Changes to a Minibinder Against Carboxymethylenebutenolidase

The target, carboxymethylenebutenolidase from Actinomycetes: MTAVQGTDVDIRTEDGTADAYLAHPGDGQARPAVLFYMDAFGLRPQLRSMADRLAAAGYTVLVPNVFYRHGRAPVVELPEFIDAAARPGLFARLGPLIGELTPEVSMRDAGAFLRWLAECPVAADGPVAVTGYCMGARLALFTAGTYPARVAAAAGFHGGRLATETPDSPHLVAGHVTAELYFGHADQDPSLPPEQIARLEDALTAAGVRHRCEVYTGAPHGYTQADTAEYHEEAAERHWAALLDLLKRTF

The starting binder: LDYEKPTKEQLYQIYEDAEDNNDFTSAMKTVVSIYDINVDKGLDPDVLAVVIEVQEKLMWKLI

Predicted starting complex, target first:
């Protein structure tokens, strides 16, 4: 088993410099790349640990701080464990930052992240996979539709607002997607009601996208995040199995 | 709207207006301002609970 190497890198974007975590097998061999989109709490030890797990499985993983316009991660003070008592203050800080990540803004950043991976010595040539959590699932779907030549597979977990009735809804990129898609939805997610799950499924099917969408029974929004009260271990391990299977099929 | 003395009805109206206008970002900025003004200043706990409730509802519309 090859030791994992983790390092902090800086990515030049059109709007500034995004700090990011890079994890890869320590043998220096170029590996298939994974672009990892953070949840709303952002780049932190939990996400570094998740990236390290993917790197241990043979991938080069980039975790950009998508809030970089507001500072280096963490962009807000985070407790070691995020429980219900911490949530109101964190929502007060993070909500406006999430609202500023329009499709145009976030996809400009995605272009820079993908270009950085194309130039990365430990990332193999060719298209990448994308995985995303919470708001990051929305970003993963947008990235797959915006940069179809660069994305071979994308996965989203406990995503929200994937198929709204607005013109900026992520599901509307389905006609541009060439990647294989996987979604592991939370159960009874306030941000992704059943009508949106159905609308996403219909859009992907109508566009001929190779995909699988599942609802993880009993798993709340945020079920992958072990540093929160929402963590659901069985659902988190199901997500790992699904993600690693997708990556194995892709590369 | 008096950010130092919001009522429960005014707070729920912020959410309803956000839904009607499909503008959750502006509504969140307003509620965050109300939270920040009041969080250590002795606002009625029942009203502060509604600030937090509306903030959470708006968050589900942003993530």
């Amino acid at each position: 088993m090859t030791a994992v190497q983790g390092t902090d890198v800086d990515i030049r974007t059109e709007d500034g410099t995004a700090d990011a975590y890079l994890a890869h097998p320590g043998d220096g061999q170029a590996r298939p790349a994974v672009l990892f989109y953070m949840d709303a709490f952002g780049l932190r030890p939990q996400l570094r640990s998740m990236a390290d797990r993917l790197a241990a499985a043979g991938y080069t993983v980039l975790v950009p701080n998508v809030f970089y316009r507001h500072g280096r991660a963490p962009v807000v003070e985070l407790p070691e464990f995020i429980d219900a008592a911490a949530r109101p203050g964190l929502f007060a800080r993070l909500g406006p930052l999430i609202g500023e990540l329009t499709p145009e803004v976030s996809m400009r950043d995605a272009g820079a992240f993908l270009r950085w991976l194309a130039e990365c010595p430990v990332a193999a040539d060719g298209p990448v996979a994308v995985t995303g959590y919470c708001m990051g699932a929305r970003l993963a779907l947008f990235t797959a539709g915006t940069y179809p030549a660069r994305v071979a597979a994308a996965a989203g977990f406990h995503g929200g607002r994937l198929a709204t009735e607005t013109p900026d809804s992520p599901h509307l990129v389905a006609g541009h997607v060439t990647a294989e898609l996987y979604f592991g939805h939370a159960d009874q997610d306030p941000s992704l009601p059943p009508e949106q799950i159905a609308r996403l499924e219909d859009a992907l099917t109508a566009a001929g996208v190779r995909h699988r969408c599942e609802v993880y029974t009993g798993a709340p929004h945020g079920y992958t995040q072990a540093d929160t009260a929402e963590y659901h271990e069985e659902a988190a391990e199901r997500h790992w199995a699904a993600l690693l299977d997708l990556l194995k099929r892709t590369f | 709207l008096d950010y130092e003395k919001p009522t429960k009805e005014q707070l729920y109206q912020i959410y309803e207006d956000a839904e009607d206008n499909n503008d959750f970002t502006s509504a969140m900025k307003t509620v965050v301002s109300i939270y920040d003004i009041n969080v250590d200043k002795g606002l009625d706990p029942d009203v502060l609970a509604v600030v937090i409730e509306v903030q959470e509802k708006l968050m589900w519309k942003l993530i």

All structures and binding effects described here were predicted by computation, and none was measured.

Under K61H, the predicted interface became neither stronger nor weaker. K61, in the binder's third helix, made a hydrogen bond to target R161 through its backbone, and histidine did the same. A bond from the main chain need not depend on the side chain, which probably explains the tolerance. The starting binder remained the parent.

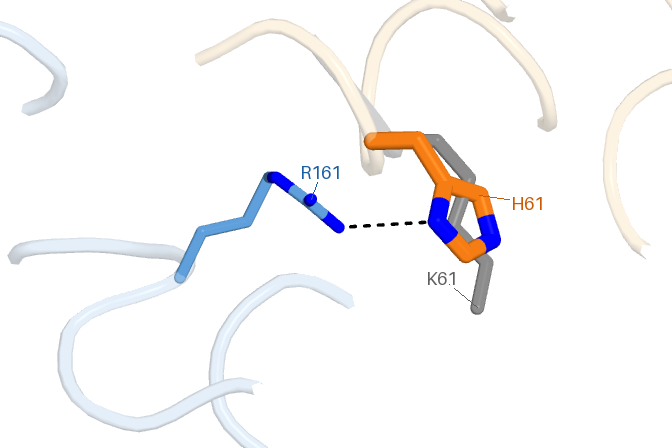
K61H beside target R161, with the old side chain in gray, the new one in orange and the target in blue. In every panel, a dashed line is a polar contact in that particular model; the discussion ignores those that don't recur across predictions.

When the binder carried I63V, its predicted affinity held steady. The terminal isoleucine packed against target C134 and H221, while its backbone bonded to target R138. Valine, shorter by one carbon, gave up H221 but kept the rest, so that contact appeared dispensable. The change was not kept.

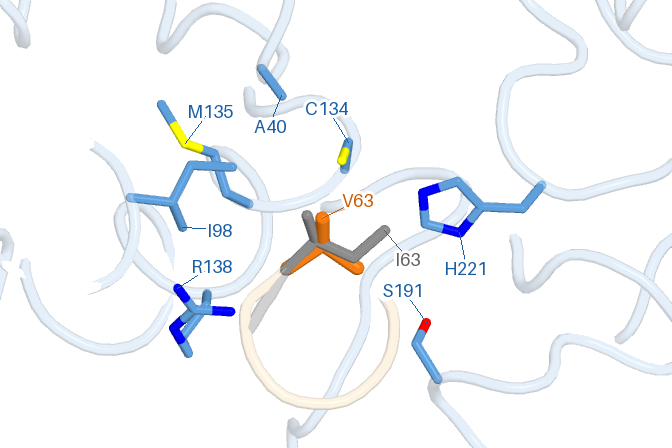
I63V among target residues including C134, R138 and H221.

With M59L, the binder was predicted to bind more strongly than the parent. In the third helix, methionine had reached both F91 and I98 of the target, whereas leucine lay against F91 alone. The contacts therefore did not explain the gain, although leucine has fewer rotatable bonds and may lose less freedom on settling against an aromatic ring. This variant became the parent.

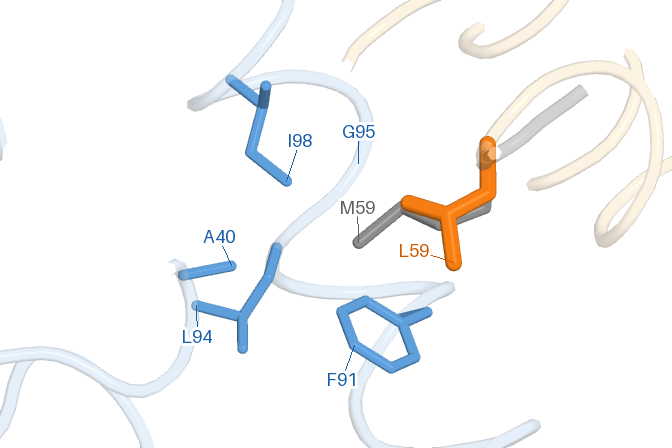
M59L near target F91, G95 and I98.

The interface of N22S/K29L/D36N/K61L was predicted to be far worse than the parent's. In the parent, K29 and D36 of the second helix formed salt bridges with target E100 and R93, respectively. Their neutral replacements could not, though L29 still rested on target P96. S22 lost a marginal loop contact with target T166, and L61 kept the backbone bond. Binder E56 gained a salt bridge to target R87, but the broken pairs plausibly mattered more. No single change could be blamed, and all were dropped.

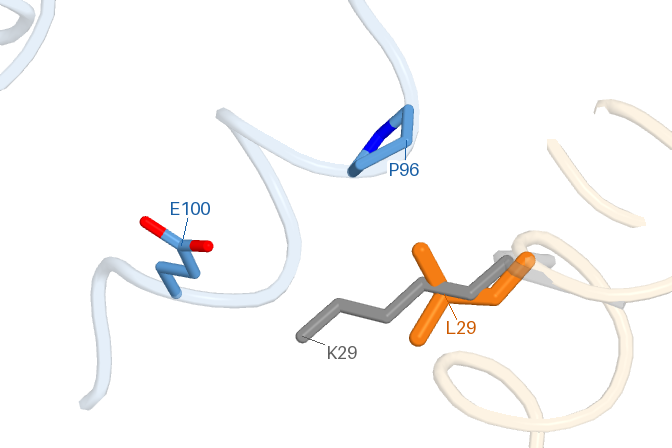
K29L beside target P96 and E100.

Q55M strengthened the predicted interaction. Glutamine, in the third helix, had donated a hydrogen bond to the backbone of target P88 and packed against target A92. Methionine gave up the bond and packed against both residues. Proline and alanine offer a largely nonpolar surface, and covering it was probably worth more than a bond whose partners first had to shed water. Q55M joined M59L in the parent.

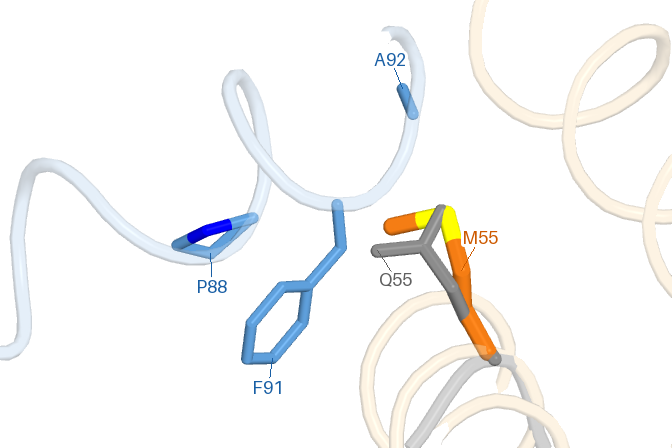
Q55M near target P88, F91 and A92.

The Y12E variant engaged the target about as strongly as the parent did in the model. Neither tyrosine nor glutamate at this position in the first helix made lasting contact with the target, so the added charge had no evident partner. The parent was retained.

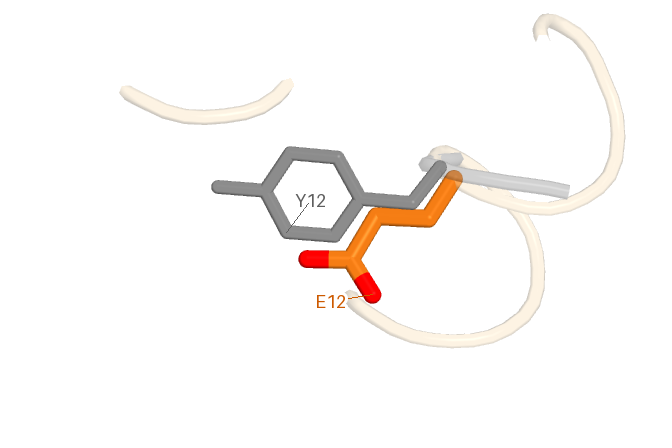
Y12E, with no target residue close enough to be drawn.

Under Y35W/I52F/W60I/K61W, the predicted interface became much weaker. Y35, in the second helix, had covered target P88, G89 and A92, but the bulkier tryptophan touched only A92. In the third helix, I60 kept the contacts of W60 with target P190 and S191 but no longer reached H221. F52 still met target P88, and W61 added packing against target R161. Poorer fit at positions 35 and 60 was a reasonable explanation, though neither was tested alone. The variant was discarded.

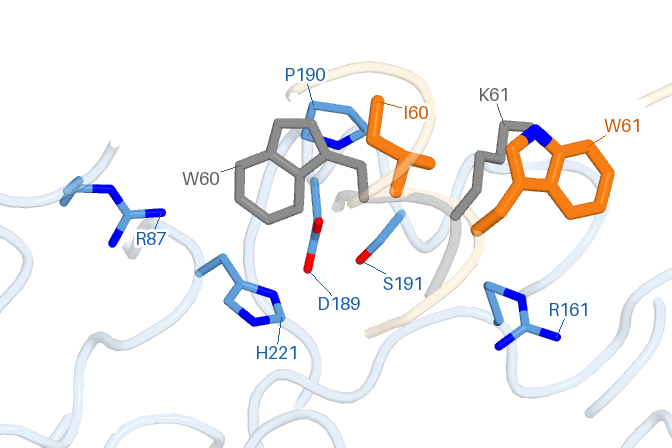
W60I/K61W near target R161, P190, S191 and H221.

When the binder carried M28A, its predicted affinity fell sharply. From the second helix, methionine lay across G95 and P96 of a target helix, while alanine reached only P96. Glycine has no side chain and leaves a shallow hollow, which a long, flexible nonpolar residue can fill and a methyl group probably could not. Binder Y35 also lost contact with target P88, and the salt bridge from binder E56 to target R87 returned without rescuing the variant. M28 stayed.

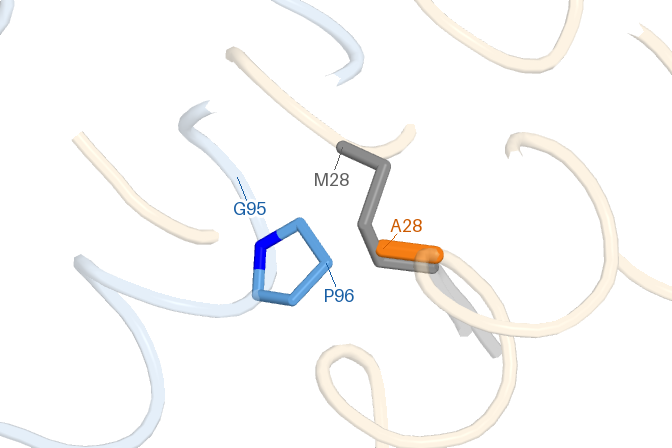
M28A beside target G95 and P96.

With Q13E, the binder was predicted to bind about as strongly as the parent. Like its neighbor in the first helix, position 13 had no stable contact with the target before or after the change, consistent with its indifference to a new charge. Q13 was retained.

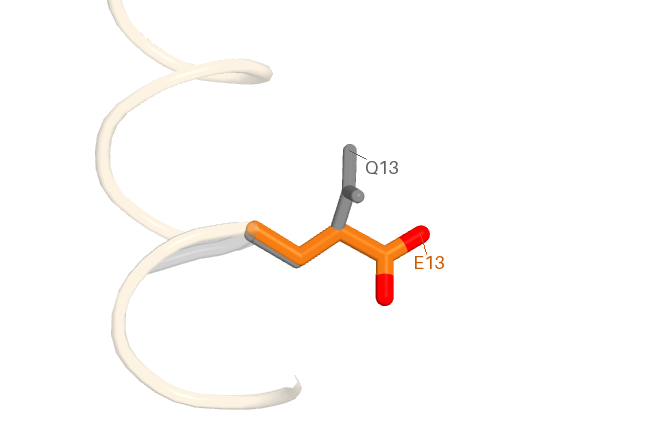
Q13E, with no target residue near enough to appear.

The interface of V32Y was predicted to be far worse than the parent's. Valine, in the second helix, sat against target A92 and P96, whereas tyrosine left P96 and lay against G89 and A92. Binder L62 gained contact with target G95, but binder T25 lost its packing and hydrogen bond at target G99, and binder K29 lost its salt bridge to target E100. The ring may have wedged the two helices apart, disturbing contacts one and two turns away. The change was rejected.

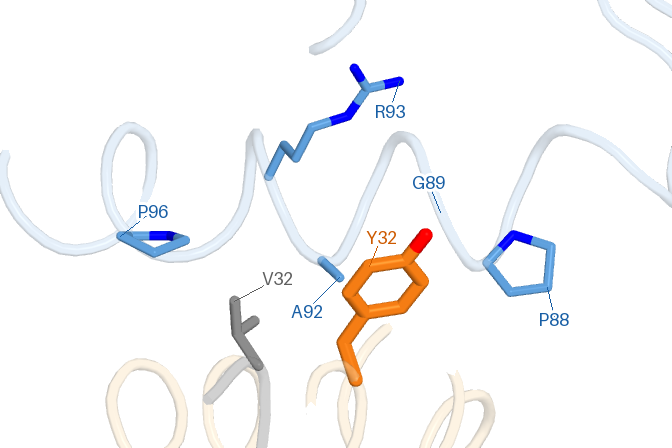
V32Y near target G89, A92 and P96.

V32I greatly weakened the predicted interaction. Isoleucine touched target A92 and P96 just as valine had, yet the bond from binder T25 to the backbone of target G99 disappeared again, as did the pairing of binder K29 with target E100. That one extra carbon could do this suggested very little spare room at position 32. The parent kept valine.

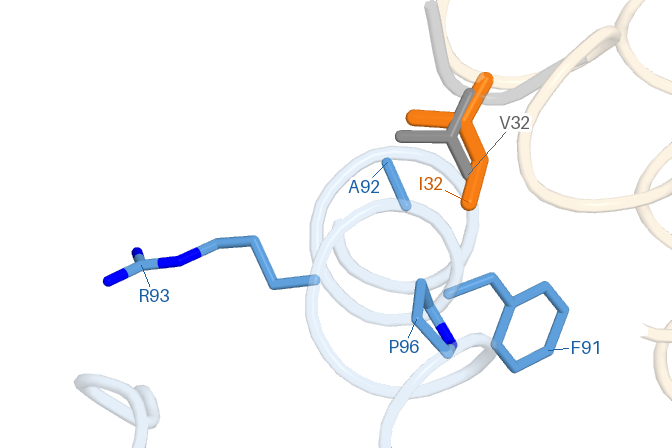
V32I near target A92, R93 and P96.

The Y12H/V32A/M55Q/L59M variant engaged the target about as strongly as the parent did in the model. Q55 regained its bond to the backbone of target P88, and M59 again reached target I98. A32 still met target A92 and P96, while H12 stayed clear of the target. The salt bridge from binder D36 to target R93 was lost, and that from binder E56 to target R87 appeared. Since undoing two earlier improvements carried no net cost, something presumably compensated. The smaller residue at position 32 was a candidate, but it was not isolated. The parent stood.

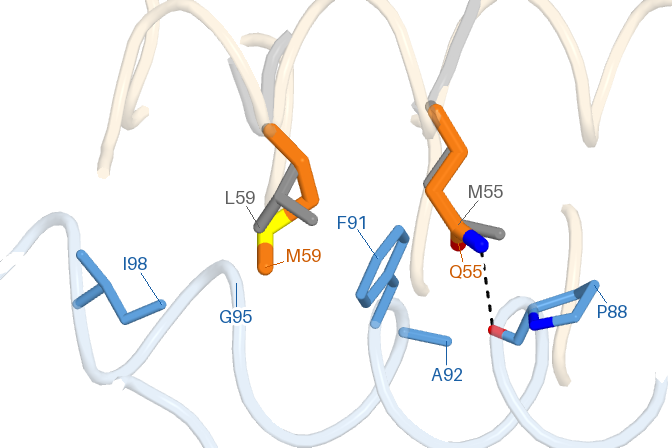
M55Q/L59M near target P88, F91, A92 and I98.

Under L59G, the predicted interface became much weaker. Glycine only grazed target F91, against which leucine had packed. Binder T25 also came away from target G99, and binder M28 shifted from target G95 to A92. New contacts from binder E56 to target R87 and P88 did not make up the difference. Removing the side chain probably left a gap beside the ring, and glycine may also have loosened the third helix. L59 was kept.

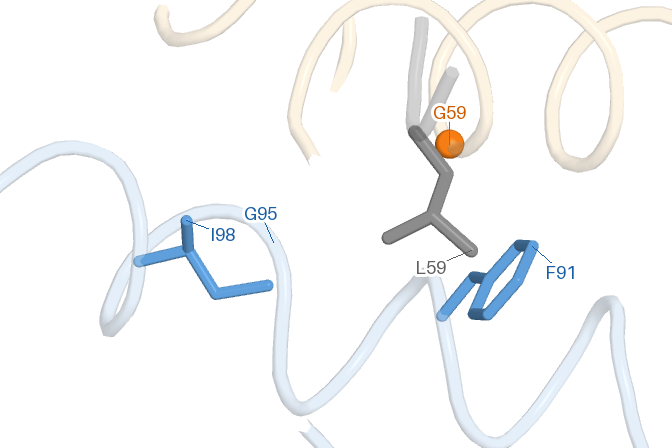
L59G near target F91, G95 and I98.

When the binder carried N22D/K29L/D36T/L62A, its predicted affinity fell steeply. The salt bridges from positions 29 and 36 to target E100 and R93 were both removed. In the third helix, A62 lost the backbone bond that L62 had made to target R138, a reminder that even main-chain contacts may depend on how a side chain seats a residue. Binder T25 and M28 also lost contact with target G99 and P96, respectively. New hydrogen bonds from D22 and W60 to the target backbone at E165 and S191 were apparently insufficient. The losses could not be apportioned, and none of the changes was kept.

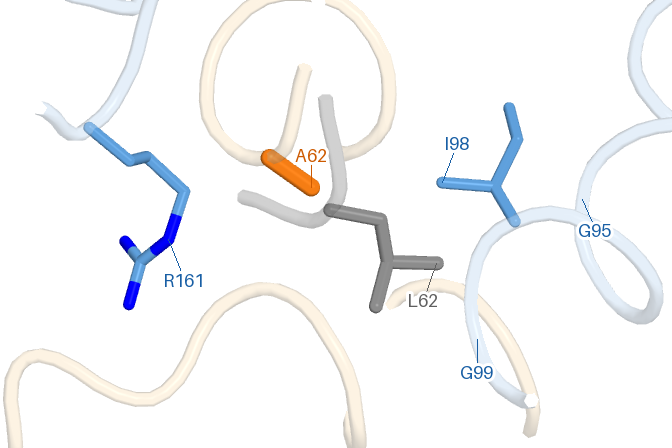
L62A near target G95, I98, G99 and R161.

With K61Q, the binder was predicted to bind about as strongly as the parent. Glutamine preserved the backbone bond to target R161 and added packing and a side-chain hydrogen bond to the same residue, while binder N22 settled against target T166. The extra contacts brought no clear benefit, perhaps because water could satisfy these polar groups equally well. The parent was unchanged.

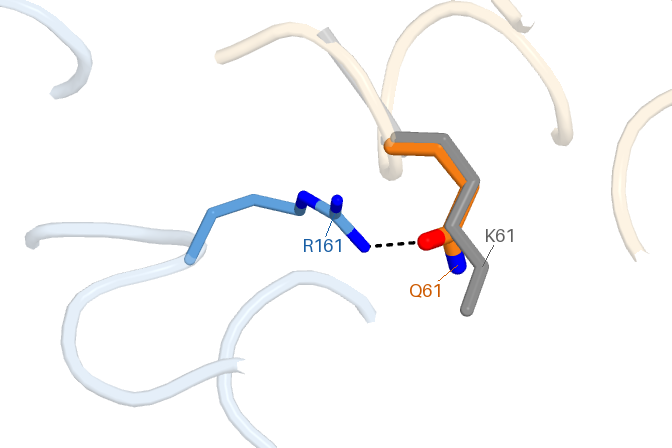
K61Q beside target R161.

The interface of L59R was predicted to be about equal to the parent's. Arginine still packed against target F91, although it brought a positive charge close to target R87. Binder Y35 lost contact with target P88, and binder I63 with target I98. The long hydrocarbon stem of arginine may have substituted for leucine, supplying the bulk that glycine lacked. With no gain, leucine stayed.

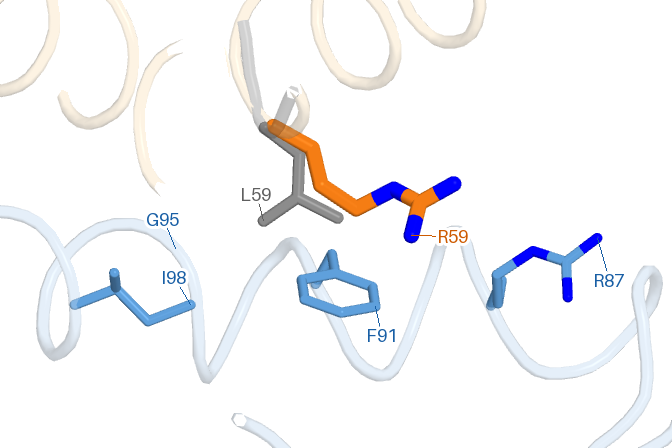
L59R near target R87 and F91.

E19L/V32A/N38F/K61H strengthened the predicted interaction. A32 touched target A92 but no longer P96, and nearby binder Y35 gained a hydrogen bond to the backbone of target G89. H61 kept the bond to target R161. Positions 19 and 38, in the first and second helices, had no steady contact with the target before or after. A smaller residue at position 32 may have let the helix settle more favorably, in keeping with the penalties for isoleucine and tyrosine, but the gain could be assigned only to the group. All four changes entered the parent.

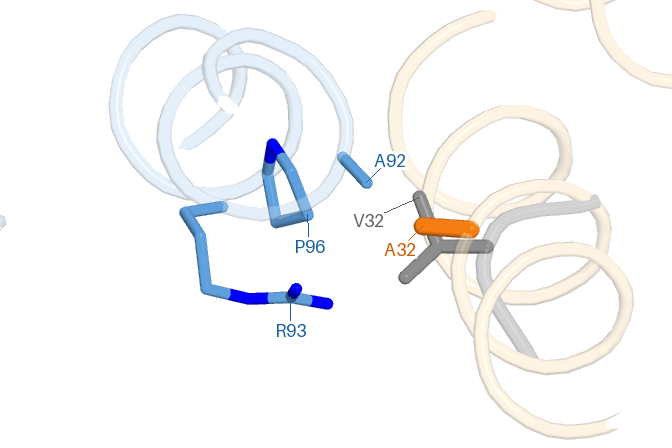
V32A near target A92, R93 and P96.

The N22Q variant engaged the target about as strongly as the parent did in the model. Asparagine in this binder loop only brushed target T166, and the longer glutamine did no more. The change was not kept.

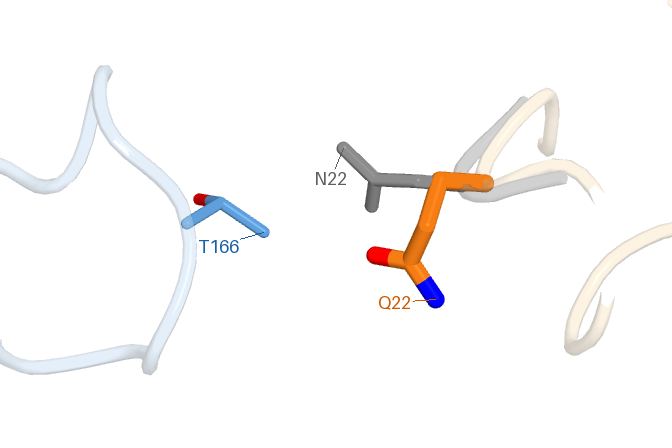
N22Q beside target T166.

The best design overall carried E19L/V32A/N38F/Q55M/L59 in place of M59/K61H, with the starting residues elsewhere. It was predicted to bind far better than the starting binder, and its interface was modelled with confidence.

The final sequence: LDYEKPTKEQLYQIYEDALDNNDFTSAMKTVASIYDIFVDKGLDPDVLAVVIEVMEKLLWHLI

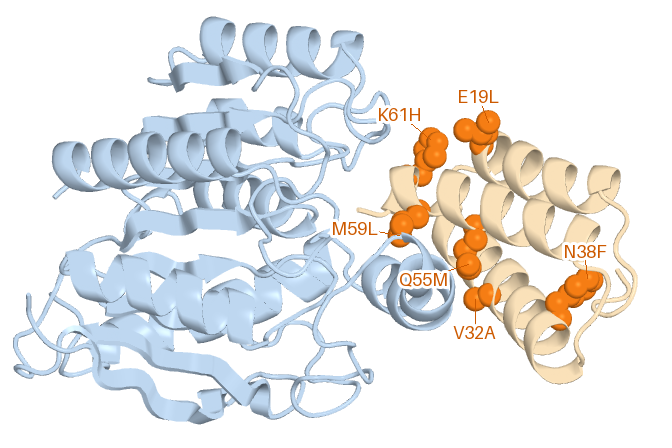
The final complex, with the target in pale blue, the binder in pale orange and the side chains that differ from the start as orange spheres.

The predictions favored a binder whose second and third helices fitted closely around the target helix running from R87 to E100. On the binder, this called for a long nonpolar side chain at position 28 over target G95 and P96, a small one at 32 against target A92, and methionine at 55 over target P88 and A92. Position 59 needed enough bulk to cover target F91, with leucine preferred to methionine and arginine tolerated.

Around this core, the best design retained T25 against target G99, Y35 and I52 near target P88, and the salt bridges from K29 and D36 to target E100 and R93. At the binder's end, W60 packed against target P190, S191 and H221, while the backbone of residues 61 to 63 bonded to target R161 and R138. Positions 12, 13, 22, 61 and 63 tolerated the single changes tried.

The predictions argued most directly against enlarging residue 32 beyond valine or stripping the side chain from 28 or 59. They also disfavored combinations that removed both salt bridges or replaced Y35 and W60, although those effects were not isolated. Added contacts alone were a poor guide, and close nonpolar fit appeared to matter more.